# Nanobody design against the UPF0235 protein ENR28_02090

The target is the UPF0235 protein ENR28_02090 from a Candidatus Woesearchaeota archaeon.

Target sequence: MQLAEHIRNGKLAVRVKPNAKETKIQGYDDGRKAVLIDVAAPPEDDKANVELLKFLKRELGKPVLLHSGATSREKIISVP

Starting nanobody, numbered sequentially along the chain: QVQLQESGGGLVAAGGSLRLSCAASGNTSSIKNIGWYRQAPGKERELVASIIEGVLASYADSVKGRFTISRDNAKNTVYLAMASLKPEDTAVYYCAASLNFYSSRALRRPSNWDYWGQGTQVTVSS

The predicted pose of the binder on its target:
Amino acid sequence: MQLAEHIRNGKLAVRVKPNAKETKIQGYDDGRKAVLIDVAAPPEDDKANVELLKFLKRELGKPVLLHSGATSREKIISVP
Amino acid sequence: QVQLQESGGGLVAAGGSLRLSCAASGNTSSIKNIGWYRQAPGKERELVASIIEGVLASYADSVKGRFTISRDNAKNTVYLAMASLKPEDTAVYYCAASLNFYSSRALRRPSNWDYWGQGTQVTVSS
């Protein structure tokens, strides 16, 4: 899946499932307009957020920022 | 060994802006977390902002929306852009680096940081 096609106005909406065996793109939720991402890290102590941002930086080839949703499964990522 | 050098401090009027820089040198590839502390007269050092594992920015509640931490990897430099400055932001600002992963909460403990800069004074006048 190409993440770039889901970036709107410099923002990427994601929905995270923590505690996965592997960090990967699972698909796209058309109803929520969000990319579904498994994250191979627990949700507590910033671990899932760090793993998610490392994954997205690698997939997009540039730094990204957590815009909102630090304590939510539904997050907005700023892609400068 | 890691060396950290802050710069960019000074005197600024309330409501103004300032950008601090922290240049890192030495074994910089070993750094897991980098952040900014401040110490006002008569107070303990407090964590202001951090970048965890190079990717996650975190801020103290007192500076959210006004301060931005950022990084230039090519220069091994971390910045703290400070806007809407208030007299209570007056402090010596310290750059710090940690070689181990810690959560944003754990990084509020100064003992979890392995290297410290010498500090740069920020003074906000009314």

All structures and outcomes described here are computed predictions, and none comes from an experiment.

## CDR2 and the target helix

What happens when the binder's CDR2 takes the substitution Val55Glu?

The variant comes out far behind the starting design, which serves as the first baseline. Val55 lies against Val50, Leu53 and Lys54 on a helix of the target, whereas the glutamate variant has no reliable predicted pose. Although a lysine is nearby, the surface here is largely hydrocarbon and probably a poor place to bury a charge.

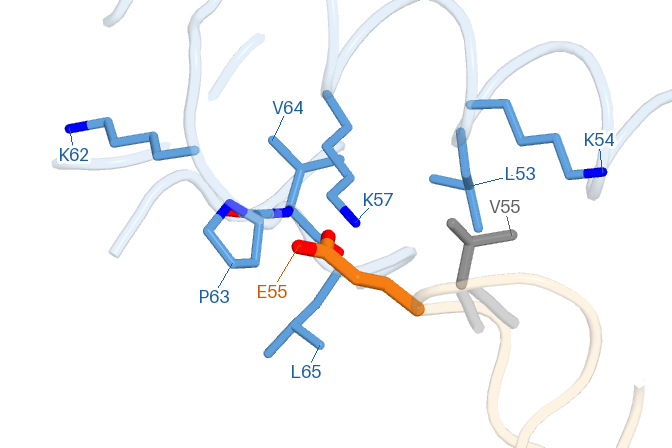
Val55Glu laid onto the earlier pose near target Leu53, Lys54 and Lys57, with the old side chain gray, the new one orange and target residues blue. Each close-up shows one of several predicted models, with close polar atoms joined by dashes; only those that persist from model to model count as bonds in the text.

How do Glu53Leu and Val55Leu fare together?

They score far below the baseline. The binder's Glu53 rests on target Val50 and forms a salt bridge with target Lys54, a pairing that leucine cannot make. With the neighboring valine also enlarged, the model finds no convincing placement, and either change could be responsible.

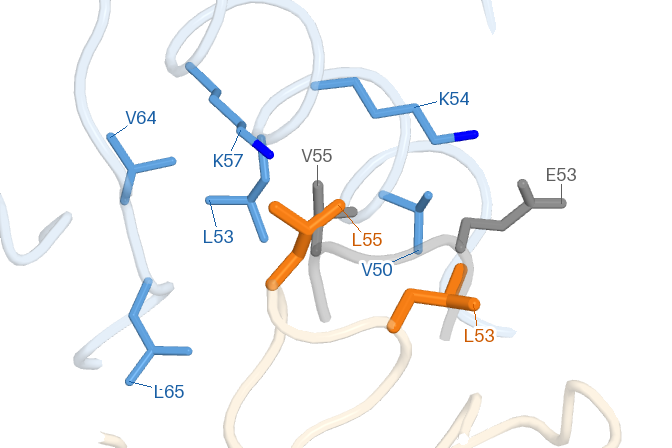
Glu53Leu and Val55Leu near target Val50, Leu53 and Lys54.

What about Glu53Phe with Val55Ile?

This pair also comes out far behind, with an uncertain pose. Isoleucine keeps valine's branched shape and adds just one carbon, but phenylalanine puts a bulky, uncharged ring where the partner of target Lys54 used to be. The missing salt bridge is a plausible cause, though the substitutions are not tested separately.

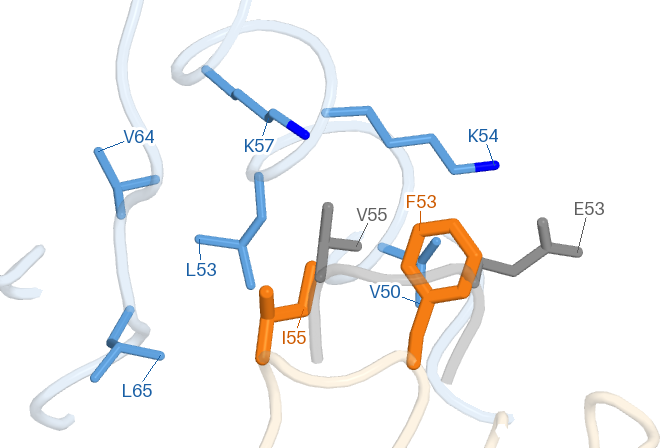
Glu53Phe and Val55Ile beside target Val50, Leu53 and Lys54.

What does Val55Leu do alone?

It scores below the baseline, by less than the earlier variants. Glu53 is still present in the binder, yet the pose remains unsettled. Leucine is hydrophobic like valine but reaches farther and branches differently, which suggests that shape matters at this spot on the target helix.

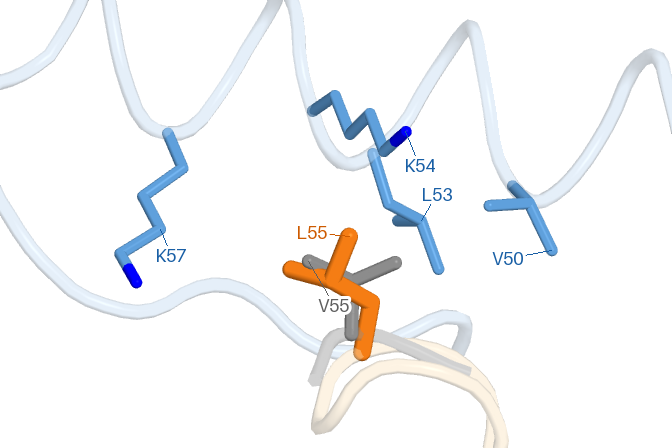
Val55Leu with target Val50, Leu53, Lys54 and Lys57.

## CDR3 and the target's acidic loop

What follows from Ser104Gly and Arg105Glu in CDR3?

The variant falls far behind in the prediction. The binder's Ser104 hydrogen-bonds to target Asp46 through both backbone and side chain, while Arg105 has no lasting contact. After the change, no pose is dependable. Glycine removes the hydroxyl and glutamate brings negative charge toward an acidic loop, so both could contribute.

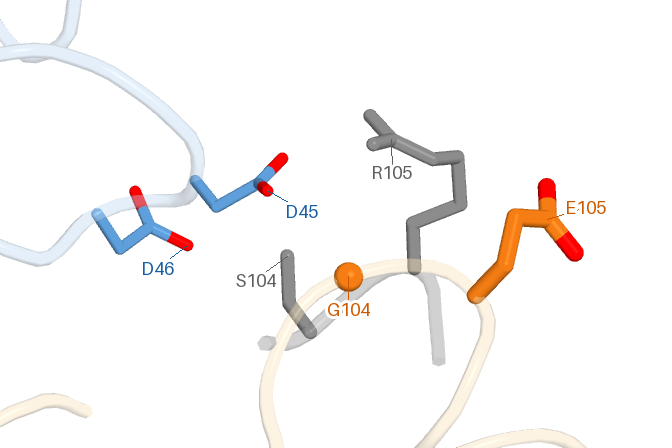
Ser104Gly and Arg105Glu near target Asp45 and Asp46.

How does the binder respond to Ser58Thr and Ser103Gly?

It comes out ahead, and both substitutions enter the baseline. Binder position 58, in CDR2, makes no consistent contact as either serine or threonine. Ser103 sits against target Asp45, whereas Gly103 only grazes Asp45 and Asp46. These contacts do not explain the gain. Glycine may let CDR3 bend more comfortably, but its effect cannot be separated from the threonine's.

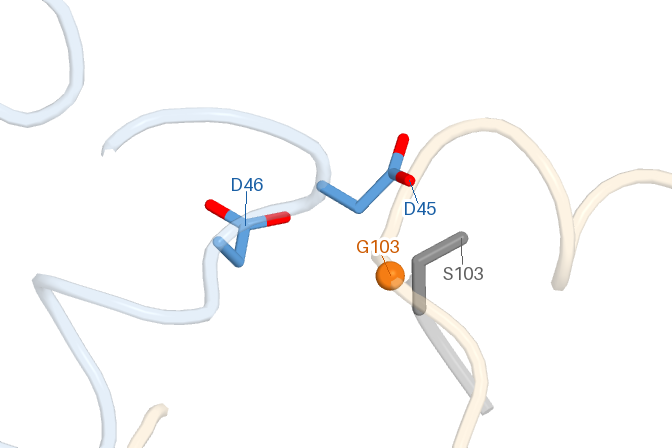
Ser103Gly beside target Asp45 and Asp46.

## The nonpolar side chains of CDR2

Where does Val55Lys leave the design?

It lands far below the new baseline. The valine's contacts with target Val50, Leu53 and Lys54 give way to a pose the model cannot pin down. A long, positive side chain may be repelled by the helix's own lysines. Since glutamate also fares badly here, the position seems to suit a compact, uncharged residue.

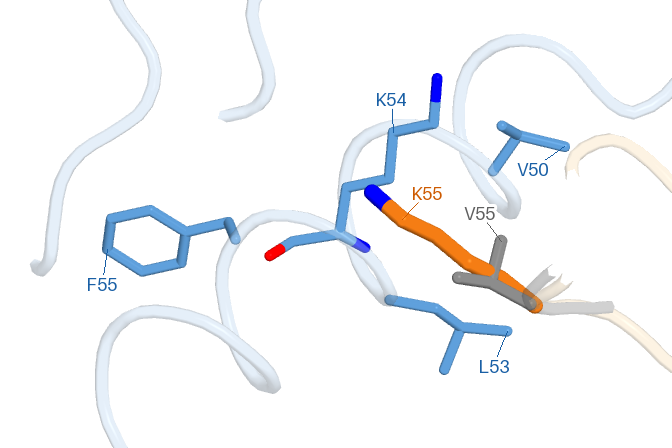
Val55Lys laid onto the earlier pose, with target Val50, Leu53, Lys54 and Phe55.

What is the effect of Ile52Tyr combined with Gly103Lys?

The combination comes out far behind and has no trustworthy pose. In the baseline, the binder's Ile52 leans on target Val50, and Gly103 skims the acidic loop. Lysine might seem a natural partner for those aspartates, but both substitutions add considerable bulk, and crowding at either site could outweigh any attraction.

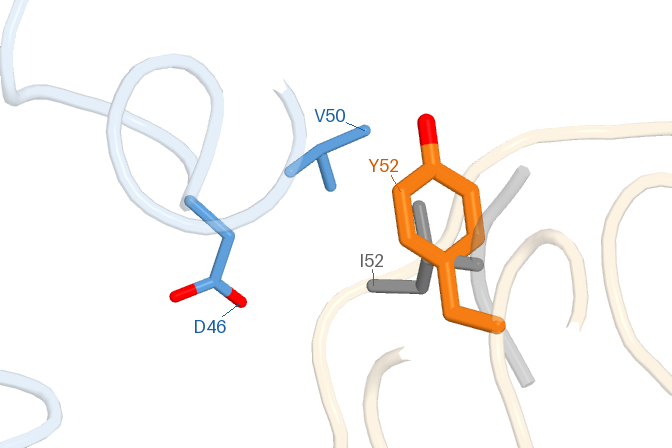
Ile52Tyr near target Asp46 and Val50.

And Ile52Lys together with Leu56Lys?

This variant scores far below the baseline too. The binder's Leu56 nestles among target Asp46, Val50, Leu53 and Leu66, reaching from the loop across the helix to a strand, and Ile52 helps cover Val50. With lysines in their place, no clear binding arrangement emerges. Burying charges on this mostly greasy patch is likely to be costly.

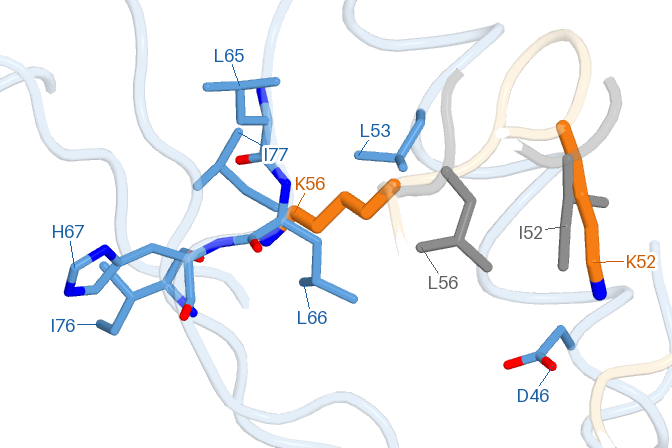
Ile52Lys and Leu56Lys laid onto the earlier pose, near target Asp46, Leu53 and Leu66.

## Where the target's loop meets its helix

How does Phe101Ser perform alongside Gly103Ile?

The prediction puts the pair far behind. The binder's Phe101 lies against target Lys47, whose long hydrocarbon stem suits an aromatic ring, and the much smaller serine keeps no regular contact. Ile103 does press against target Asp45, but it offers that charge no polar partner. Losing the ring and filling the space at the glycine may both hurt.

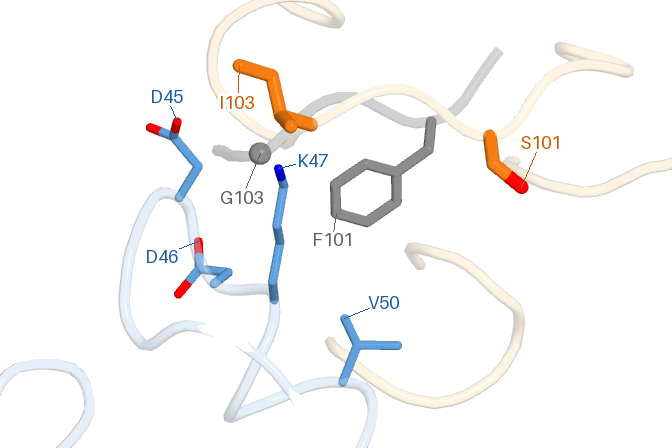
Phe101Ser and Gly103Ile with target Asp45, Asp46, Lys47 and Val50.

What comes of Gly54Asp and Ser104Arg?

The variant scores above the baseline and replaces it. In the binder's CDR2, Gly54 has no persistent contact, while Asp54 forms a salt bridge with target Lys57. In CDR3, Arg104 keeps the backbone hydrogen bond to target Asp46, lies along that residue, and trades serine's side-chain hydrogen bond for a salt bridge. Each new charge meets an opposite one, which plausibly explains the gain, though their shares are unknown.

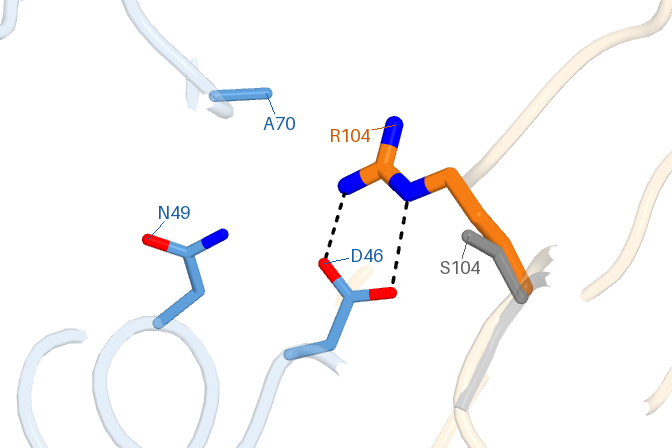
Ser104Arg with target Asp46, Asn49 and Ala70.

What if the binder then takes Val55Pro and Arg104Tyr?

It drops far below the baseline, and its placement becomes doubtful. Proline constrains the backbone and could distort the CDR2 turn that holds valine against the target helix. Tyrosine cannot reproduce arginine's salt bridge with target Asp46. Both contact regions are altered at once, so neither can be singled out.

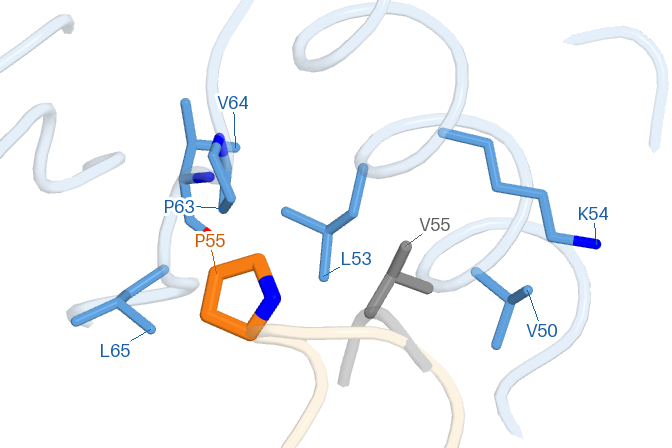
Val55Pro laid onto the earlier pose, near target Val50, Leu53 and Lys54.

How do Glu53Ala and Gly103Ile compare with the baseline?

They come out far behind, without a credible pose. The binder's Glu53 now lies against both Val50 and Lys54 of the target and retains its salt bridge, while alanine is short and has no charge. Isoleucine again adds bulk beside the acidic loop, so the result cannot be assigned to the alanine alone.

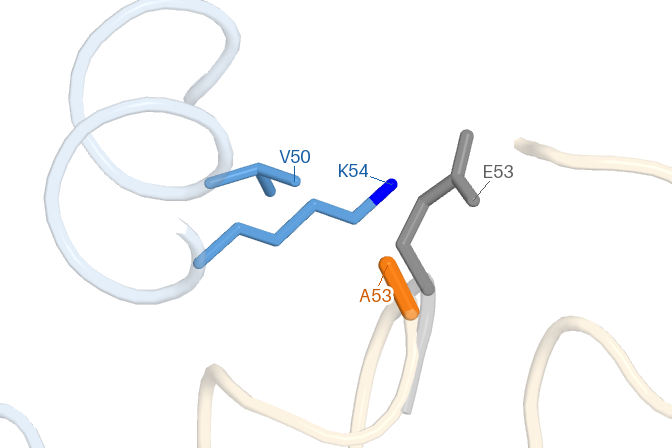
Glu53Ala beside target Val50 and Lys54.

What do Glu53Tyr and Phe101Leu bring?

This variant scores below the baseline, though by a smaller margin. The binder's Tyr53 still covers target Val50 and Lys54 but makes no salt bridge. Leu101 fails to keep the phenylalanine's contacts, which now include target Val50 as well as Lys47, and the binder's Leu56 also slips off Val50. The backbone of binder residues 104 to 106 gains hydrogen bonds to target Asp45, apparently without making up for the losses.

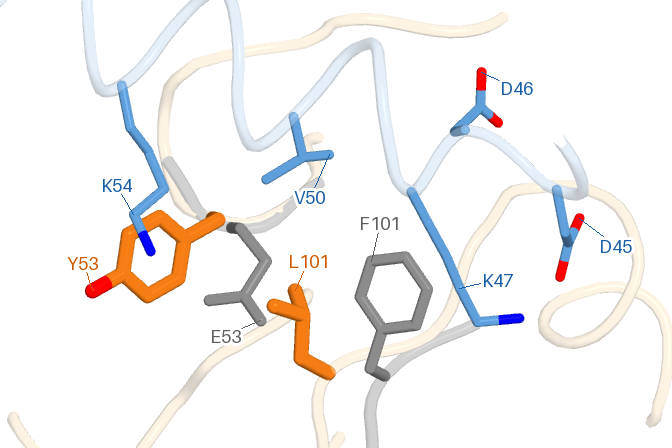
Glu53Tyr and Phe101Leu with target Asp45, Asp46, Lys47, Val50 and Lys54.

What does Phe101Trp do by itself?

It comes out far behind in the prediction. Tryptophan preserves the contacts with target Lys47 and Val50 and adds a hydrogen bond to the backbone of target Asp45. Elsewhere, the binder's Ile52 picks up target Asp46, and its Glu53 stops resting against target Lys54. The larger ring may nudge the interface out of position, but the contacts do not account for so large a drop.

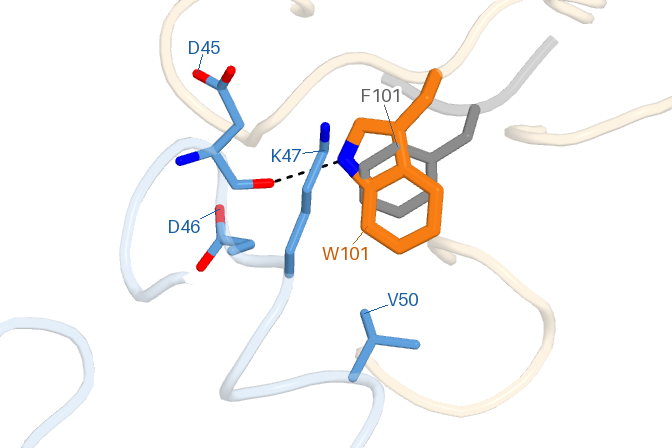
Phe101Trp with target Asp45, Asp46, Lys47 and Val50.

## Around the target's Val50

How does the pairing of Val55Leu and Leu56Phe turn out?

It scores far below the baseline. Here the binder's Leu55 touches the same target residues as valine, while Phe56 gains target Asn49 and loses Leu66. The binder's Glu53 no longer lies against target Val50 or Lys54, although the backbone of binder residues 104 to 106 again bonds to target Asp45. The larger side chains may prevent CDR2 from seating closely, consistent with the earlier setback for Val55Leu alone.

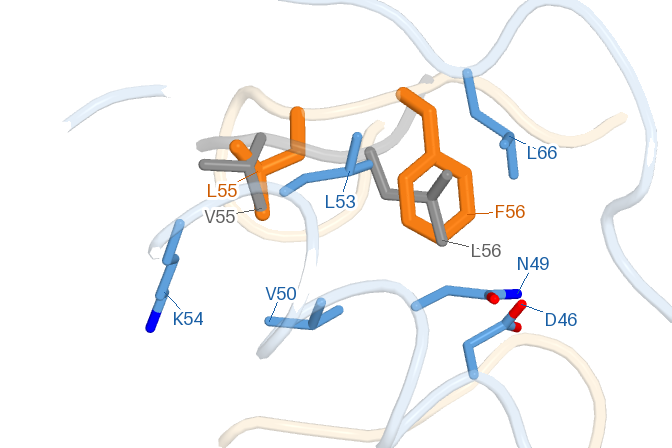
Val55Leu and Leu56Phe among target Asp46, Asn49, Val50, Leu53, Lys54 and Leu66.

What happens with Ile52Tyr as the only substitution?

The variant finishes far behind the baseline. Isoleucine's contact with target Val50 is replaced by an unresolved pose, suggesting that there is too little room for the ring. Tyrosine alone is enough to set this baseline back, so its earlier pairing with Gly103Lys says little about the lysine.

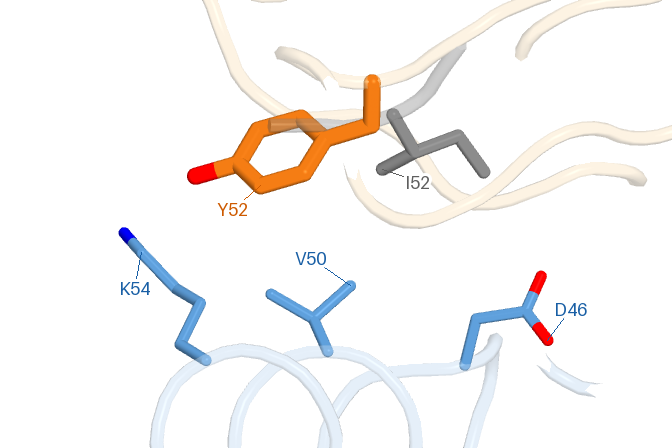
Ile52Tyr near target Asp46, Val50 and Lys54.

Where do Glu53Leu and Leu56Val place the binder?

They leave it far below the baseline, with no well-defined complex. Leucine at binder position 53 gives up the charge that pairs with target Lys54. Valine at position 56 is shorter than leucine and may not span the patch from target Asp46 to Leu66. Either loss could loosen CDR2.

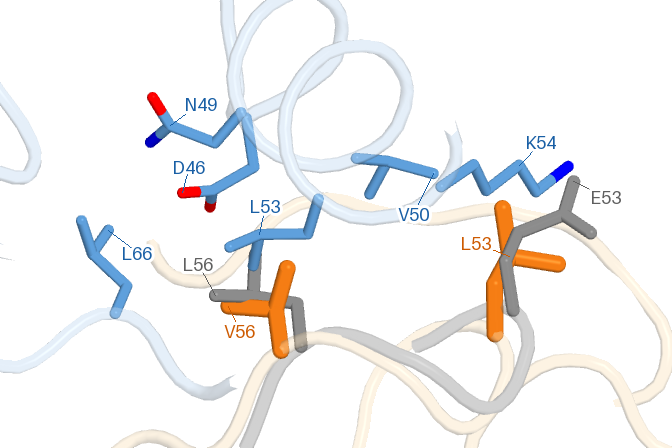
Glu53Leu and Leu56Val with target Asp46, Val50, Leu53, Lys54 and Leu66.

What does Phe101Tyr change?

This variant comes out ahead and becomes the baseline. Tyrosine keeps the ring against target Lys47 and Val50 and adds hydrogen bonds to the backbone of target Asp45 and Asp46, presumably through its hydroxyl. As the only substitution, it accounts for the gain. Tryptophan also reaches the loop's backbone yet scores far lower, so the benefit probably depends on adding a polar group while keeping the ring's size.

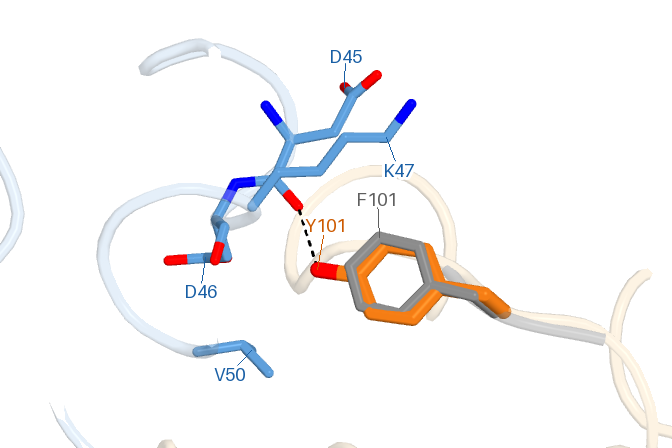
Phe101Tyr with target Asp45, Asp46, Lys47 and Val50.

## What the predictions favor for this target

The best design carries Gly54Asp, Ser58Thr, Phe101Tyr, Ser103Gly and Ser104Arg. It scores far above the starting nanobody, and its interface is predicted with confidence.

Its sequence is: QVQLQESGGGLVAAGGSLRLSCAASGNTSSIKNIGWYRQAPGKERELVASIIEDVLATYADSVKGRFTISRDNAKNTVYLAMASLKPEDTAVYYCAASLNYYGRRALRRPSNWDYWGQGTQVTVSS

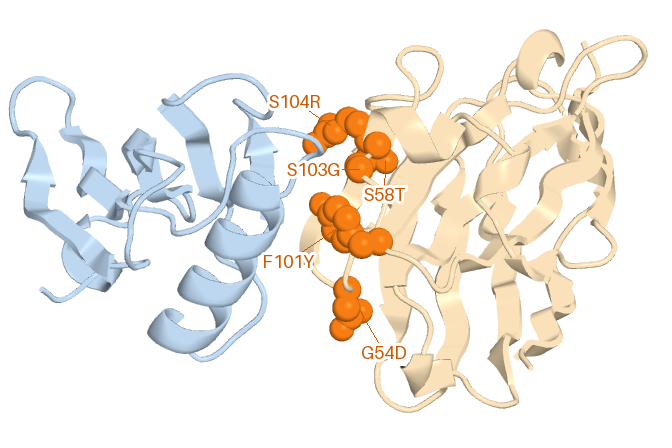
The whole final complex, with the target pale blue, the binder pale orange and the side chains that differ from the start shown as orange spheres.

In CDR2, the predictions favor closely fitted aliphatic side chains: Ile52 on target Val50, Val55 on the target helix, and Leu56 extending to target Leu66. Beside them, the binder's Glu53 pairs with target Lys54. Every variant that replaces this glutamate falls behind, although each also carries another substitution.

In CDR3, they favor tyrosine at position 101, with its ring on target Lys47 and Val50 and hydrogen bonds to the acidic loop's backbone. They also favor arginine at 104, which engages target Asp46 through both backbone and side chain. The evidence for the binder's Asp54, Thr58 and Gly103 is less direct: each arrives in a pair, and the salt bridge from Asp54 to target Lys57 is not among the final design's steady contacts.

The changes to avoid are charges or extra bulk at binder positions 52, 55 and 56, and tryptophan or a nonaromatic residue at 101. Variants with large side chains at 103 also fall behind, though that change is never tested alone. Overall, predicted binding is best with a snug hydrophobic center over the target's Val50 and Leu53, bordered by negative charge toward its Lys54 and positive charge toward its Asp46.